# Antibody Fv variants against a Parcubacteria S1-like domain

The target was an S1-like domain-containing protein from the Parcubacteria group.

Target sequence: MNEKEPVVYGTVMEVLPNTLFRVVLDGATEPIIAYLAGKMRKFRIRVLIGDKVELITDPYGGRARITRRKTESSGSGPRPARRRK

Starting Fv, with heavy (HC) and light (LC) chains each numbered sequentially: VH: EVQLLESGGGLVQPGGSLRLSCAASGFTFKNYVDSWVRQAPGKGLEWVSSIISTSGSIYYADSVKGRFTISRDNSKNTLYLQMNSLRAEDTAVYYCARHQMFLYKSPENVAVWGQGTTVTVSS VL: QAVLTQPASLSASPGASASLTCTLRSGLDVEFYAVYWYQQKPGSPPQYLLRYYSDSLKQQGSGVPSRFSGSKDASANAGILLISGLQSEDEADYYCMIGLDSKKVFGGGTKLTVL

Predicted structure:
Amino acid sequence: MNEKEPVVYGTVMEVLPNTLFRVVLDGATEPIIAYLAGKMRKFRIRVLIGDKVELITDPYGGRARITRRKTESSGSGPRPARRRK
Amino acid sequence: EVQLLESGGGLVQPGGSLRLSCAASGFTFKNYVDSWVRQAPGKGLEWVSSIISTSGSIYYADSVKGRFTISRDNSKNTLYLQMNSLRAEDTAVYYCARHQMFLYKSPENVAVWGQGTTVTVSS
Amino acid sequence: QAVLTQPASLSASPGASASLTCTLRSGLDVEFYAVYWYQQKPGSPPQYLLRYYSDSLKQQGSGVPSRFSGSKDASANAGILLISGLQSEDEADYYCMIGLDSKKVFGGGTKLTVL
């Protein structure tokens, strides 16, 4: 039974033309380049500077694929967050 | 010592089939890509197919898609390439290669190549 | 247009340096890819030398001398293999490779002659 490719996490540092992104992976100092997975483009998911994202890296170090935008801030978002009732 | 050893090459007529094997030994890392890469006489390297160790995702060059099938037997640590509907242009030395996935580290080489096995497709 | 272009041949003297280029086609940006380098001597399989993405994301093959190094020339859209202090045993074919959408793409190779 094959294991699924492990996801990695990072923070978007720059939005580039043609829906490309510079993403610094957790624990790294230099960014890699990533693009949105087809599902995210199909659903028009927007990814902005500062967003935390899940990625699958290319096995040979090509462009990484962003598979999910995390919806919860890591504490760097607007302060304070308010609940709606 | 890490090693890859290919076997199963030979002479076959156009339209025929062959199955290549690649036995792996001495590897300690688990995050790798196994590939077949071929080299026609006097030519450069041409990637044929890959299988990713963790996900089992499989990729083929357009030139072989539908005719070749890559697979692995983890219990034997062996990679296979089933080649069907062979053509003269498939004549080459076939190498297996194991590459550590990007961002992973190992005390071993990131990429290791076998010695190759020769496939000749000729009438 | 080939995805990766390498000069067919290059000559350099013993003790000098050789700079081998691997140029990505229009529409690809070398910044976006790790560039892998392989050496192949006549009658032998290829051997992995190194890969270069950036100074913080690079890897030297085990047993590969430090006189082999990788870099990128963004203005030329190219990966670079630098071999300094050339020795006669460096005479070989050199291939570059990138991952493109999880597939491998090789350059055509450069024959390095050390004279």

All structures and binding effects described here were inferred by computation, and none was measured.

## 1. HC S50G, LC S56A, LC S102D

Taken together, HC S50G, LC S56A and LC S102D appeared neutral for predicted binding. HC Gly50 lost the serine's hydrogen bond to target Tyr60, and LC Ala56 lost one to target Glu30. LC Asp102 formed a salt bridge with target Arg65 but also sat near the like charge of target Asp58. Gains and losses may have cancelled, and the starting Fv remained the working design.

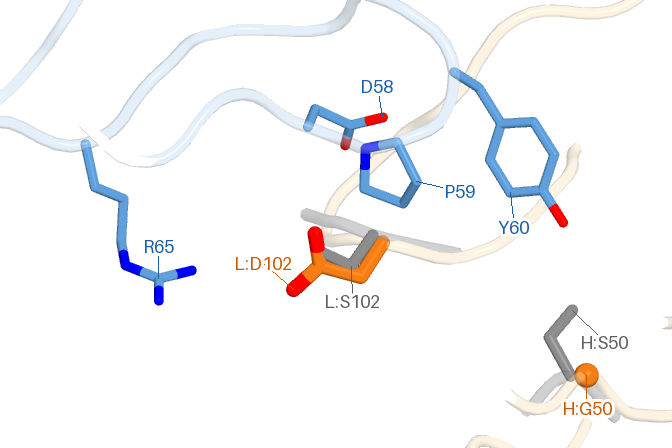
LC S102D and HC S50G (old side chains gray, new ones orange) with target Asp58, Pro59, Tyr60 and Arg65 (blue). The close-ups each come from a single predicted structure, whose polar contacts are dashed; some don't hold up in repeat predictions, and the text doesn't count them.

## 2. HC S50K

Engineered into the working design, HC S50K loosened predicted binding and was dropped. The serine in CDR-H2 had hydrogen-bonded to target Tyr60, whereas lysine only grazed target Pro59 and Tyr60. LC Tyr36 and LC Ser102 also lost their hydrogen bonds to this target loop. Since glycine had been tolerated in variant 1, lysine's bulk or charge was a likelier cause than the missing hydroxyl.

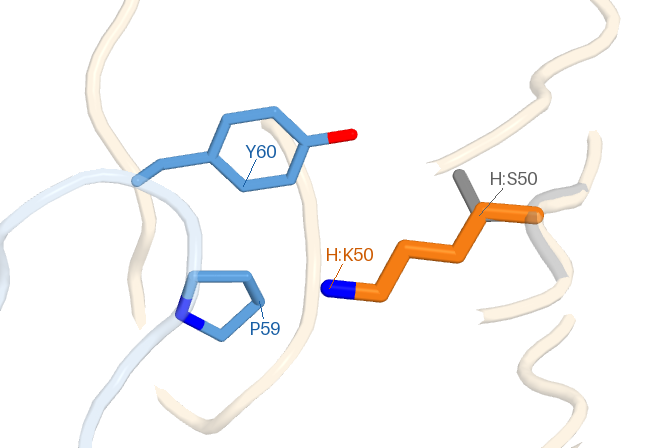
HC S50K near target Pro59 and Tyr60, with the old binder superposed on the new pose.

## 3. HC S35D, HC F102T, LC A34W

With HC S35D, HC F102T and LC A34W, interaction with the target was predicted to be strongly disfavored, and none was kept. The complex could not be modelled reliably. Previously, HC Ser35 had hydrogen-bonded to target Tyr60, while HC Phe102 and LC Ala34 had made backbone hydrogen bonds with target Pro59 and Gly61, respectively. All three changes bordered the same loop, so the blame could not be assigned to one.

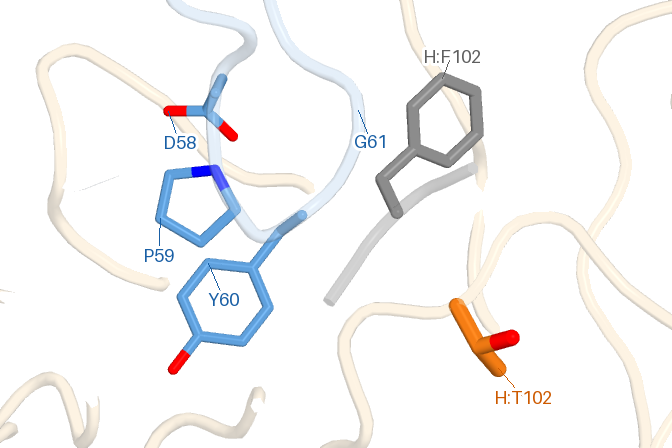
HC F102T superposed on the earlier pose, with target Asp58, Pro59, Tyr60 and Gly61.

## 4. LC A34N

My reading of the prediction was that LC A34N left binding about unchanged. This CDR-L1 position traded its backbone pairing with target Gly61 for a hydrogen bond to the backbone of target Tyr60. LC Tyr33 gained a bond to target Arg63, while HC Ser35 and HC Ser50 lost theirs to target Tyr60. The exchange looked roughly even, and alanine stayed.

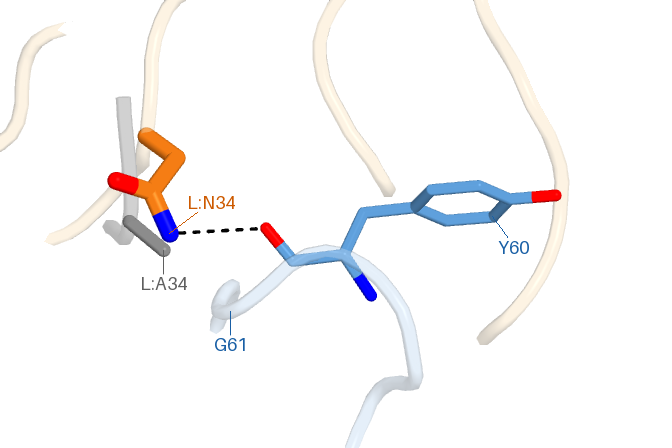
LC A34N beside target Tyr60 and Gly61.

## 5. HC S55Y, LC A34N, LC Y53V

As a set, HC S55Y, LC A34N and LC Y53V appeared to disfavor modelled binding and were discarded. HC Tyr55 rested against target Glu5 and Pro6 but lacked the serine's backbone bond to target Glu3. LC Val53 gave up the tyrosine's contact with target Ile32 and its hydrogen bond to the target Ile33 backbone. LC Asn34 again bonded to the target Tyr60 backbone. As it had been neutral alone, suspicion fell on the other two changes.

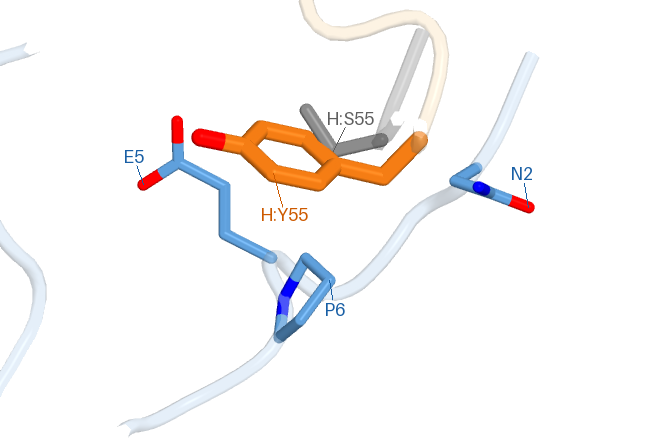
HC S55Y near target Asn2, Glu5 and Pro6, with the old binder superposed on the new pose.

## 6. HC Y104G, LC F32Y, LC S102G

Built into the working design, HC Y104G, LC F32Y and LC S102G roughly preserved predicted binding and were not adopted. LC Tyr32 covered target Leu20, Ile33 and Arg63 as phenylalanine had, suggesting that either ring suited this largely nonpolar patch. HC position 104 was marginal to the interface before and after. LC Gly102 lost the backbone bond to target Asp58, perhaps offset by a new one from HC Phe102 to target Thr57.

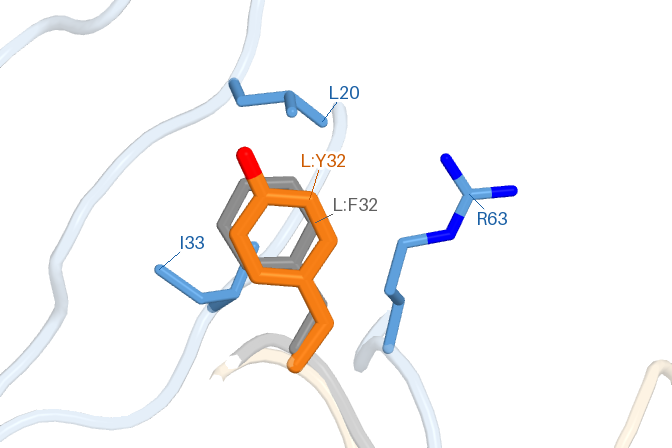
LC F32Y with target Leu20, Ile33 and Arg63.

## 7. LC G99Y

Under LC G99Y, the computed interaction was heavily disfavored, so glycine stayed. This CDR-L3 glycine had lain just at the edge of contact with target Asp58, Tyr60 and Gly62. The variant gave no dependable pose, but a large aromatic ring probably had no room so close to the target loop.

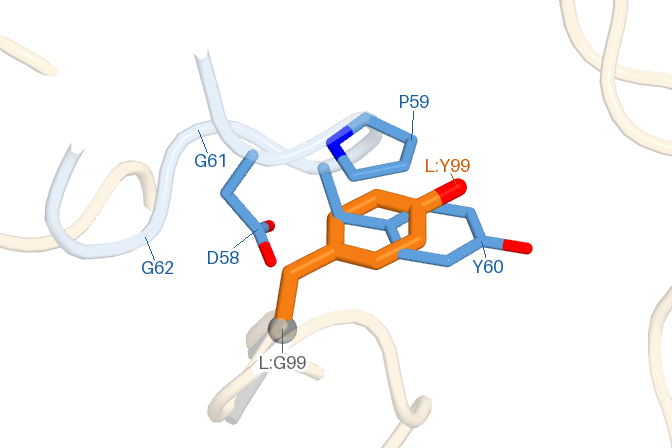
LC G99Y superposed on the earlier pose, with the target loop from Asp58 to Gly62.

## 8. HC S57Y

My estimate from the model was that HC S57Y strengthened binding, and it entered the working design. The serine in CDR-H2 had made no lasting contact, whereas tyrosine lay along the target's N-terminal stretch from Asn2 to Pro6. Its broad ring apparently reached a surface that serine could not. That seemed to outweigh the loss of hydrogen bonds from HC Ser55 to target Glu3 and from HC Ser35 to target Tyr60.

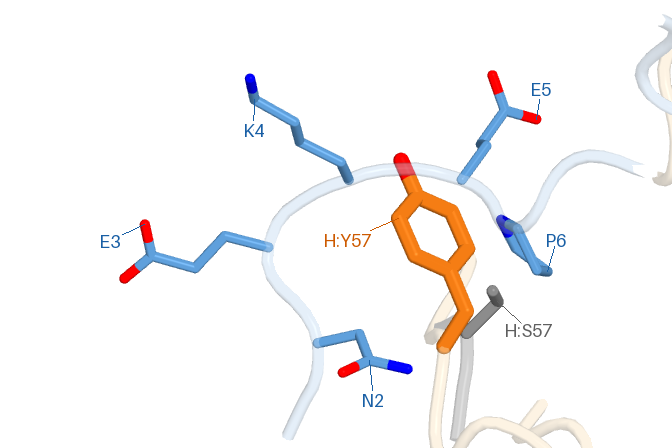
HC S57Y with target Asn2 through Pro6, the old binder superposed on the new pose.

## 9. HC Y57G

Taken on its own, HC Y57G appeared to weaken predicted binding. Glycine retained none of the tyrosine's contacts with target Asn2 through Pro6, and nothing elsewhere compensated. This supported the idea that the ring itself was useful, and HC Tyr57 was kept.

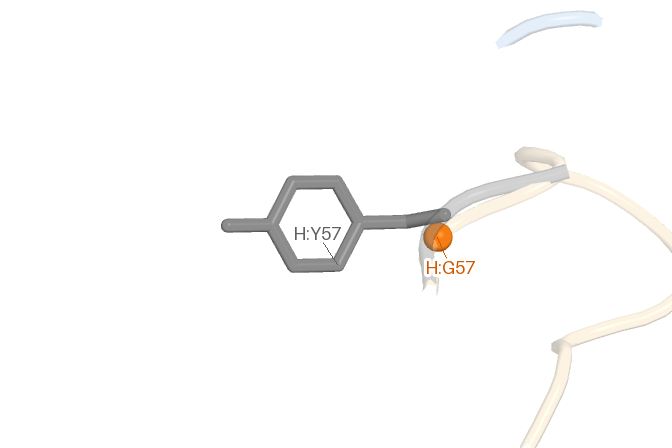
HC Y57G, with the old binder superposed on the new pose and no target residue near enough to draw.

## 10. LC K104R

Introduced into the working design, LC K104R maintained about the same computed binding. Arginine in CDR-L3 leaned on target Tyr60 as lysine had, and HC Ser35 regained its hydrogen bond to that residue. One long, positively charged side chain seemed to serve as well as the other, so the change was not carried forward.

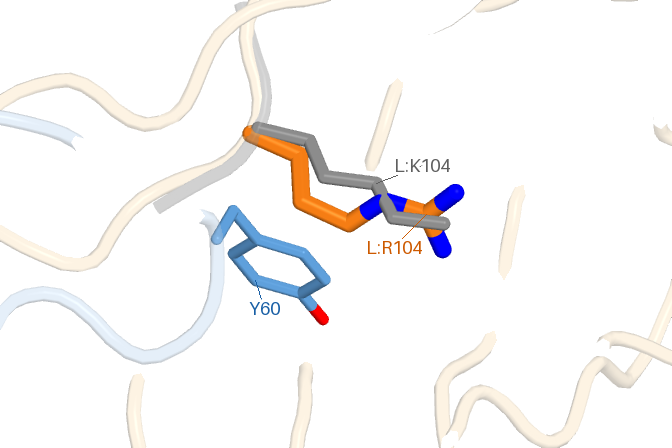
LC K104R next to target Tyr60.

## 11. LC G99D

With LC G99D, interaction was expected to be far less favorable, and the change was rejected. No trustworthy pose emerged to compare with glycine's faint contacts at target Asp58, Tyr60 and Gly62. Aspartate is much smaller than the tyrosine of variant 7, but it may still have crowded the site while bringing a negative charge near target Asp58.

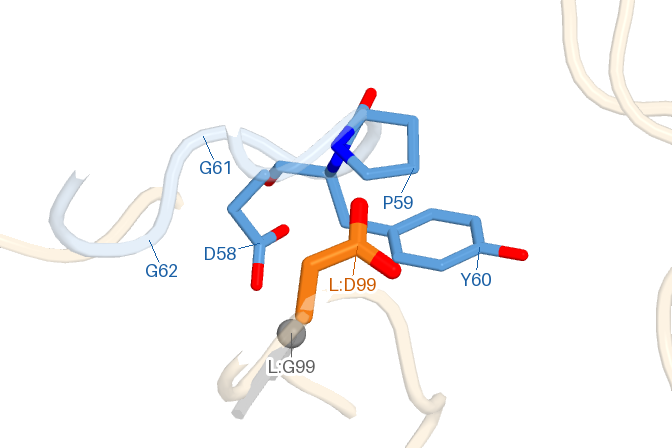
LC G99D superposed on the earlier pose, with target Asp58 through Gly62.

## 12. HC M101E

My reading was that HC M101E strengthened predicted binding, and it joined HC S57Y in the working design. Methionine in CDR-H3 had rested against target Pro59, while glutamate only brushed it. No new interaction appeared, so the contacts did not explain the improvement.

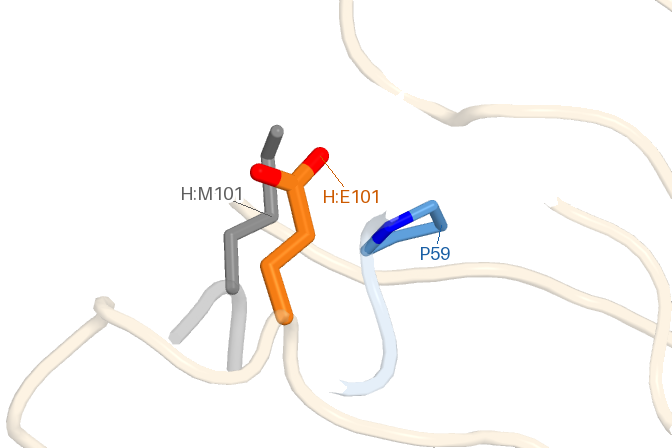
HC M101E near target Pro59.

## 13. HC S55G, HC Y59W, LC Y36F

In combination, HC S55G, HC Y59W and LC Y36F appeared to disfavor modelled binding severely and were dropped. HC Gly55 lost contact with target Pro6, and HC Trp59 lost the tyrosine's hydrogen bond and packing with target Glu5. LC Phe36 still touched target Tyr60 but had no hydroxyl to bond to its backbone. Two CDR-L3 backbone bonds to target Asp58 also vanished. The missing hydrogen bonds plausibly mattered, though no change was tested alone.

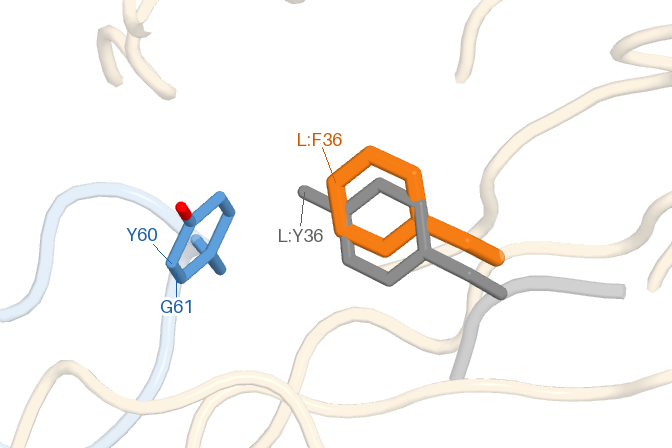
LC Y36F with target Tyr60 and Gly61.

## 14. LC L28Q, LC G99S, LC K104V

Engineered into the working design, LC L28Q, LC G99S and LC K104V largely preserved predicted binding and were not retained. LC position 28 stayed out of contact, and LC Val104 met target Tyr60 as lysine had. LC Ser99 hydrogen-bonded to target Asp58 and touched target Tyr60, while LC Leu100 lost its backbone bond to target Asp58. At least in this combination, LC position 99 accepted a small, uncharged side chain.

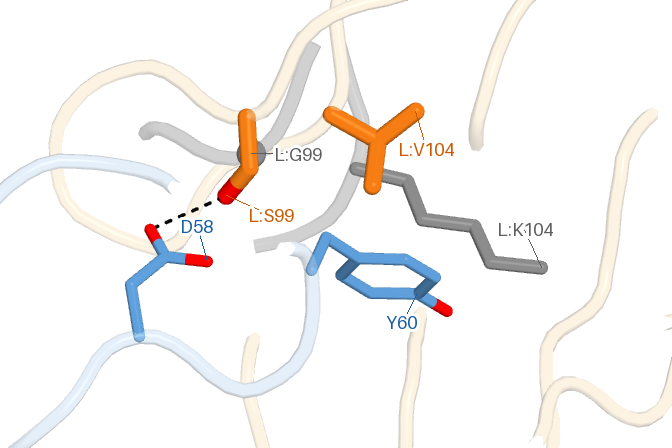
LC G99S and LC K104V with target Asp58 and Tyr60.

## 15. HC Y57S, HC H99T, LC S102Y

Under HC Y57S, HC H99T and LC S102Y, the modelled interaction was disfavored, and the working design stood. LC Tyr102 made broader contact than serine, including hydrogen bonds to the backbones of target Ile56 and Arg65. HC Thr99 still touched target Tyr60, although LC Tyr36 lost its bond there. HC Ser57 reached only target Glu5, where tyrosine had spanned target Glu3 to Pro6. Given variants 8 and 9, losing that ring was the likeliest cause.

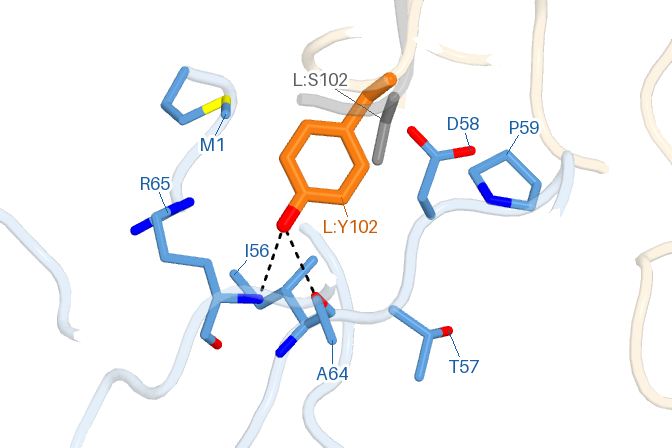
LC S102Y with target residues including Ile56, Thr57, Asp58 and Arg65.

## 16. HC K105P, LC L57S, LC K104E

My estimate was that HC K105P, LC L57S and LC K104E strengthened computed binding, and all three were carried forward. LC Glu104 kept lysine's contact with target Tyr60 and added a hydrogen bond, as suits a carboxylate near a tyrosine. The other two positions had no consistent target contact before or after. The new bond was the most visible explanation, but proline might also have stiffened CDR-H3, and the effects could not be separated.

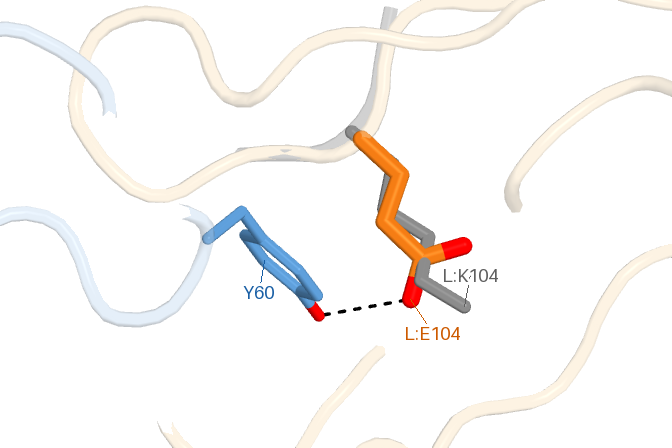
LC K104E beside target Tyr60.

## 17. LC S102V

On its own, LC S102V appeared neutral for predicted binding, and serine was kept. Valine lost the hydrogen bond to the target Thr57 backbone but gained contact with target Pro59. The main-chain bond to target Asp58 survived, which may explain why the side chain mattered little.

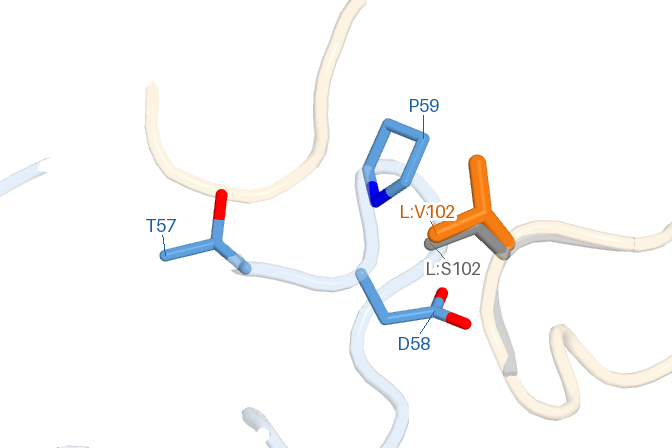
LC S102V with target Thr57, Asp58 and Pro59.

## The final design

Variant 16 was the best overall, and its predicted binding was far better than that of the starting Fv. It carried HC S57Y, HC M101E, HC K105P, LC L57S and LC K104E.

Final sequence: VH: EVQLLESGGGLVQPGGSLRLSCAASGFTFKNYVDSWVRQAPGKGLEWVSSIISTSGYIYYADSVKGRFTISRDNSKNTLYLQMNSLRAEDTAVYYCARHQEFLYPSPENVAVWGQGTTVTVSS VL: QAVLTQPASLSASPGASASLTCTLRSGLDVEFYAVYWYQQKPGSPPQYLLRYYSDSSKQQGSGVPSRFSGSKDASANAGILLISGLQSEDEADYYCMIGLDSKEVFGGGTKLTVL

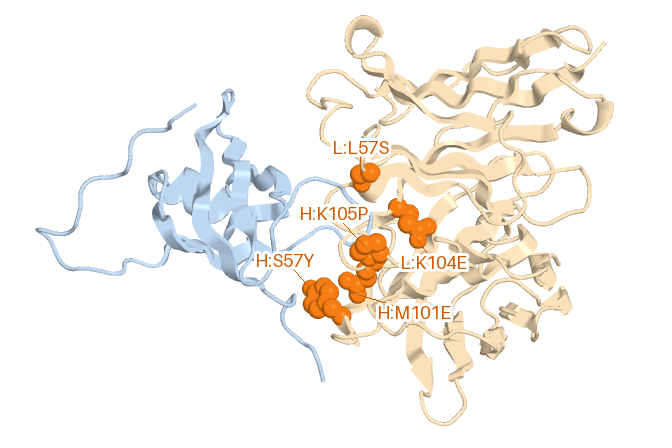
The whole final complex, with the target pale blue, the binder pale orange and side chains that differ from the start as orange spheres.

## What the predictions favored

The predictions favored a binder that enclosed the target loop from Thr57 to Arg63, centered on Tyr60. HC Val33, HC His99, HC Phe102 and LC Met97 surrounded that tyrosine with nonpolar or aromatic surface, while LC Tyr36 and LC Glu104 supplied hydrogen bonds. Main-chain bonds from HC Phe102, LC Ala34 and LC Ser102 held the neighboring target residues.

On the flanks, the models favored aromatic rings. Tyrosine at HC position 57 covered the target's N-terminal stretch and was the best-supported gain, with HC Tyr59 bonding to target Glu5 beside it. Phenylalanine or tyrosine at LC position 32 covered target Leu20 and Ile33. Glutamate was also preferred to methionine at HC position 101, for no evident reason.

The predictions argued against bulk or charge at tight sites near the central loop, namely lysine at HC position 50 and tyrosine or aspartate at LC position 99. Glycine or serine fitted both. Replacing HC Tyr59, LC Tyr36 or LC Tyr53, or putting tryptophan at LC position 34, also looked risky, although that evidence came only from combined changes.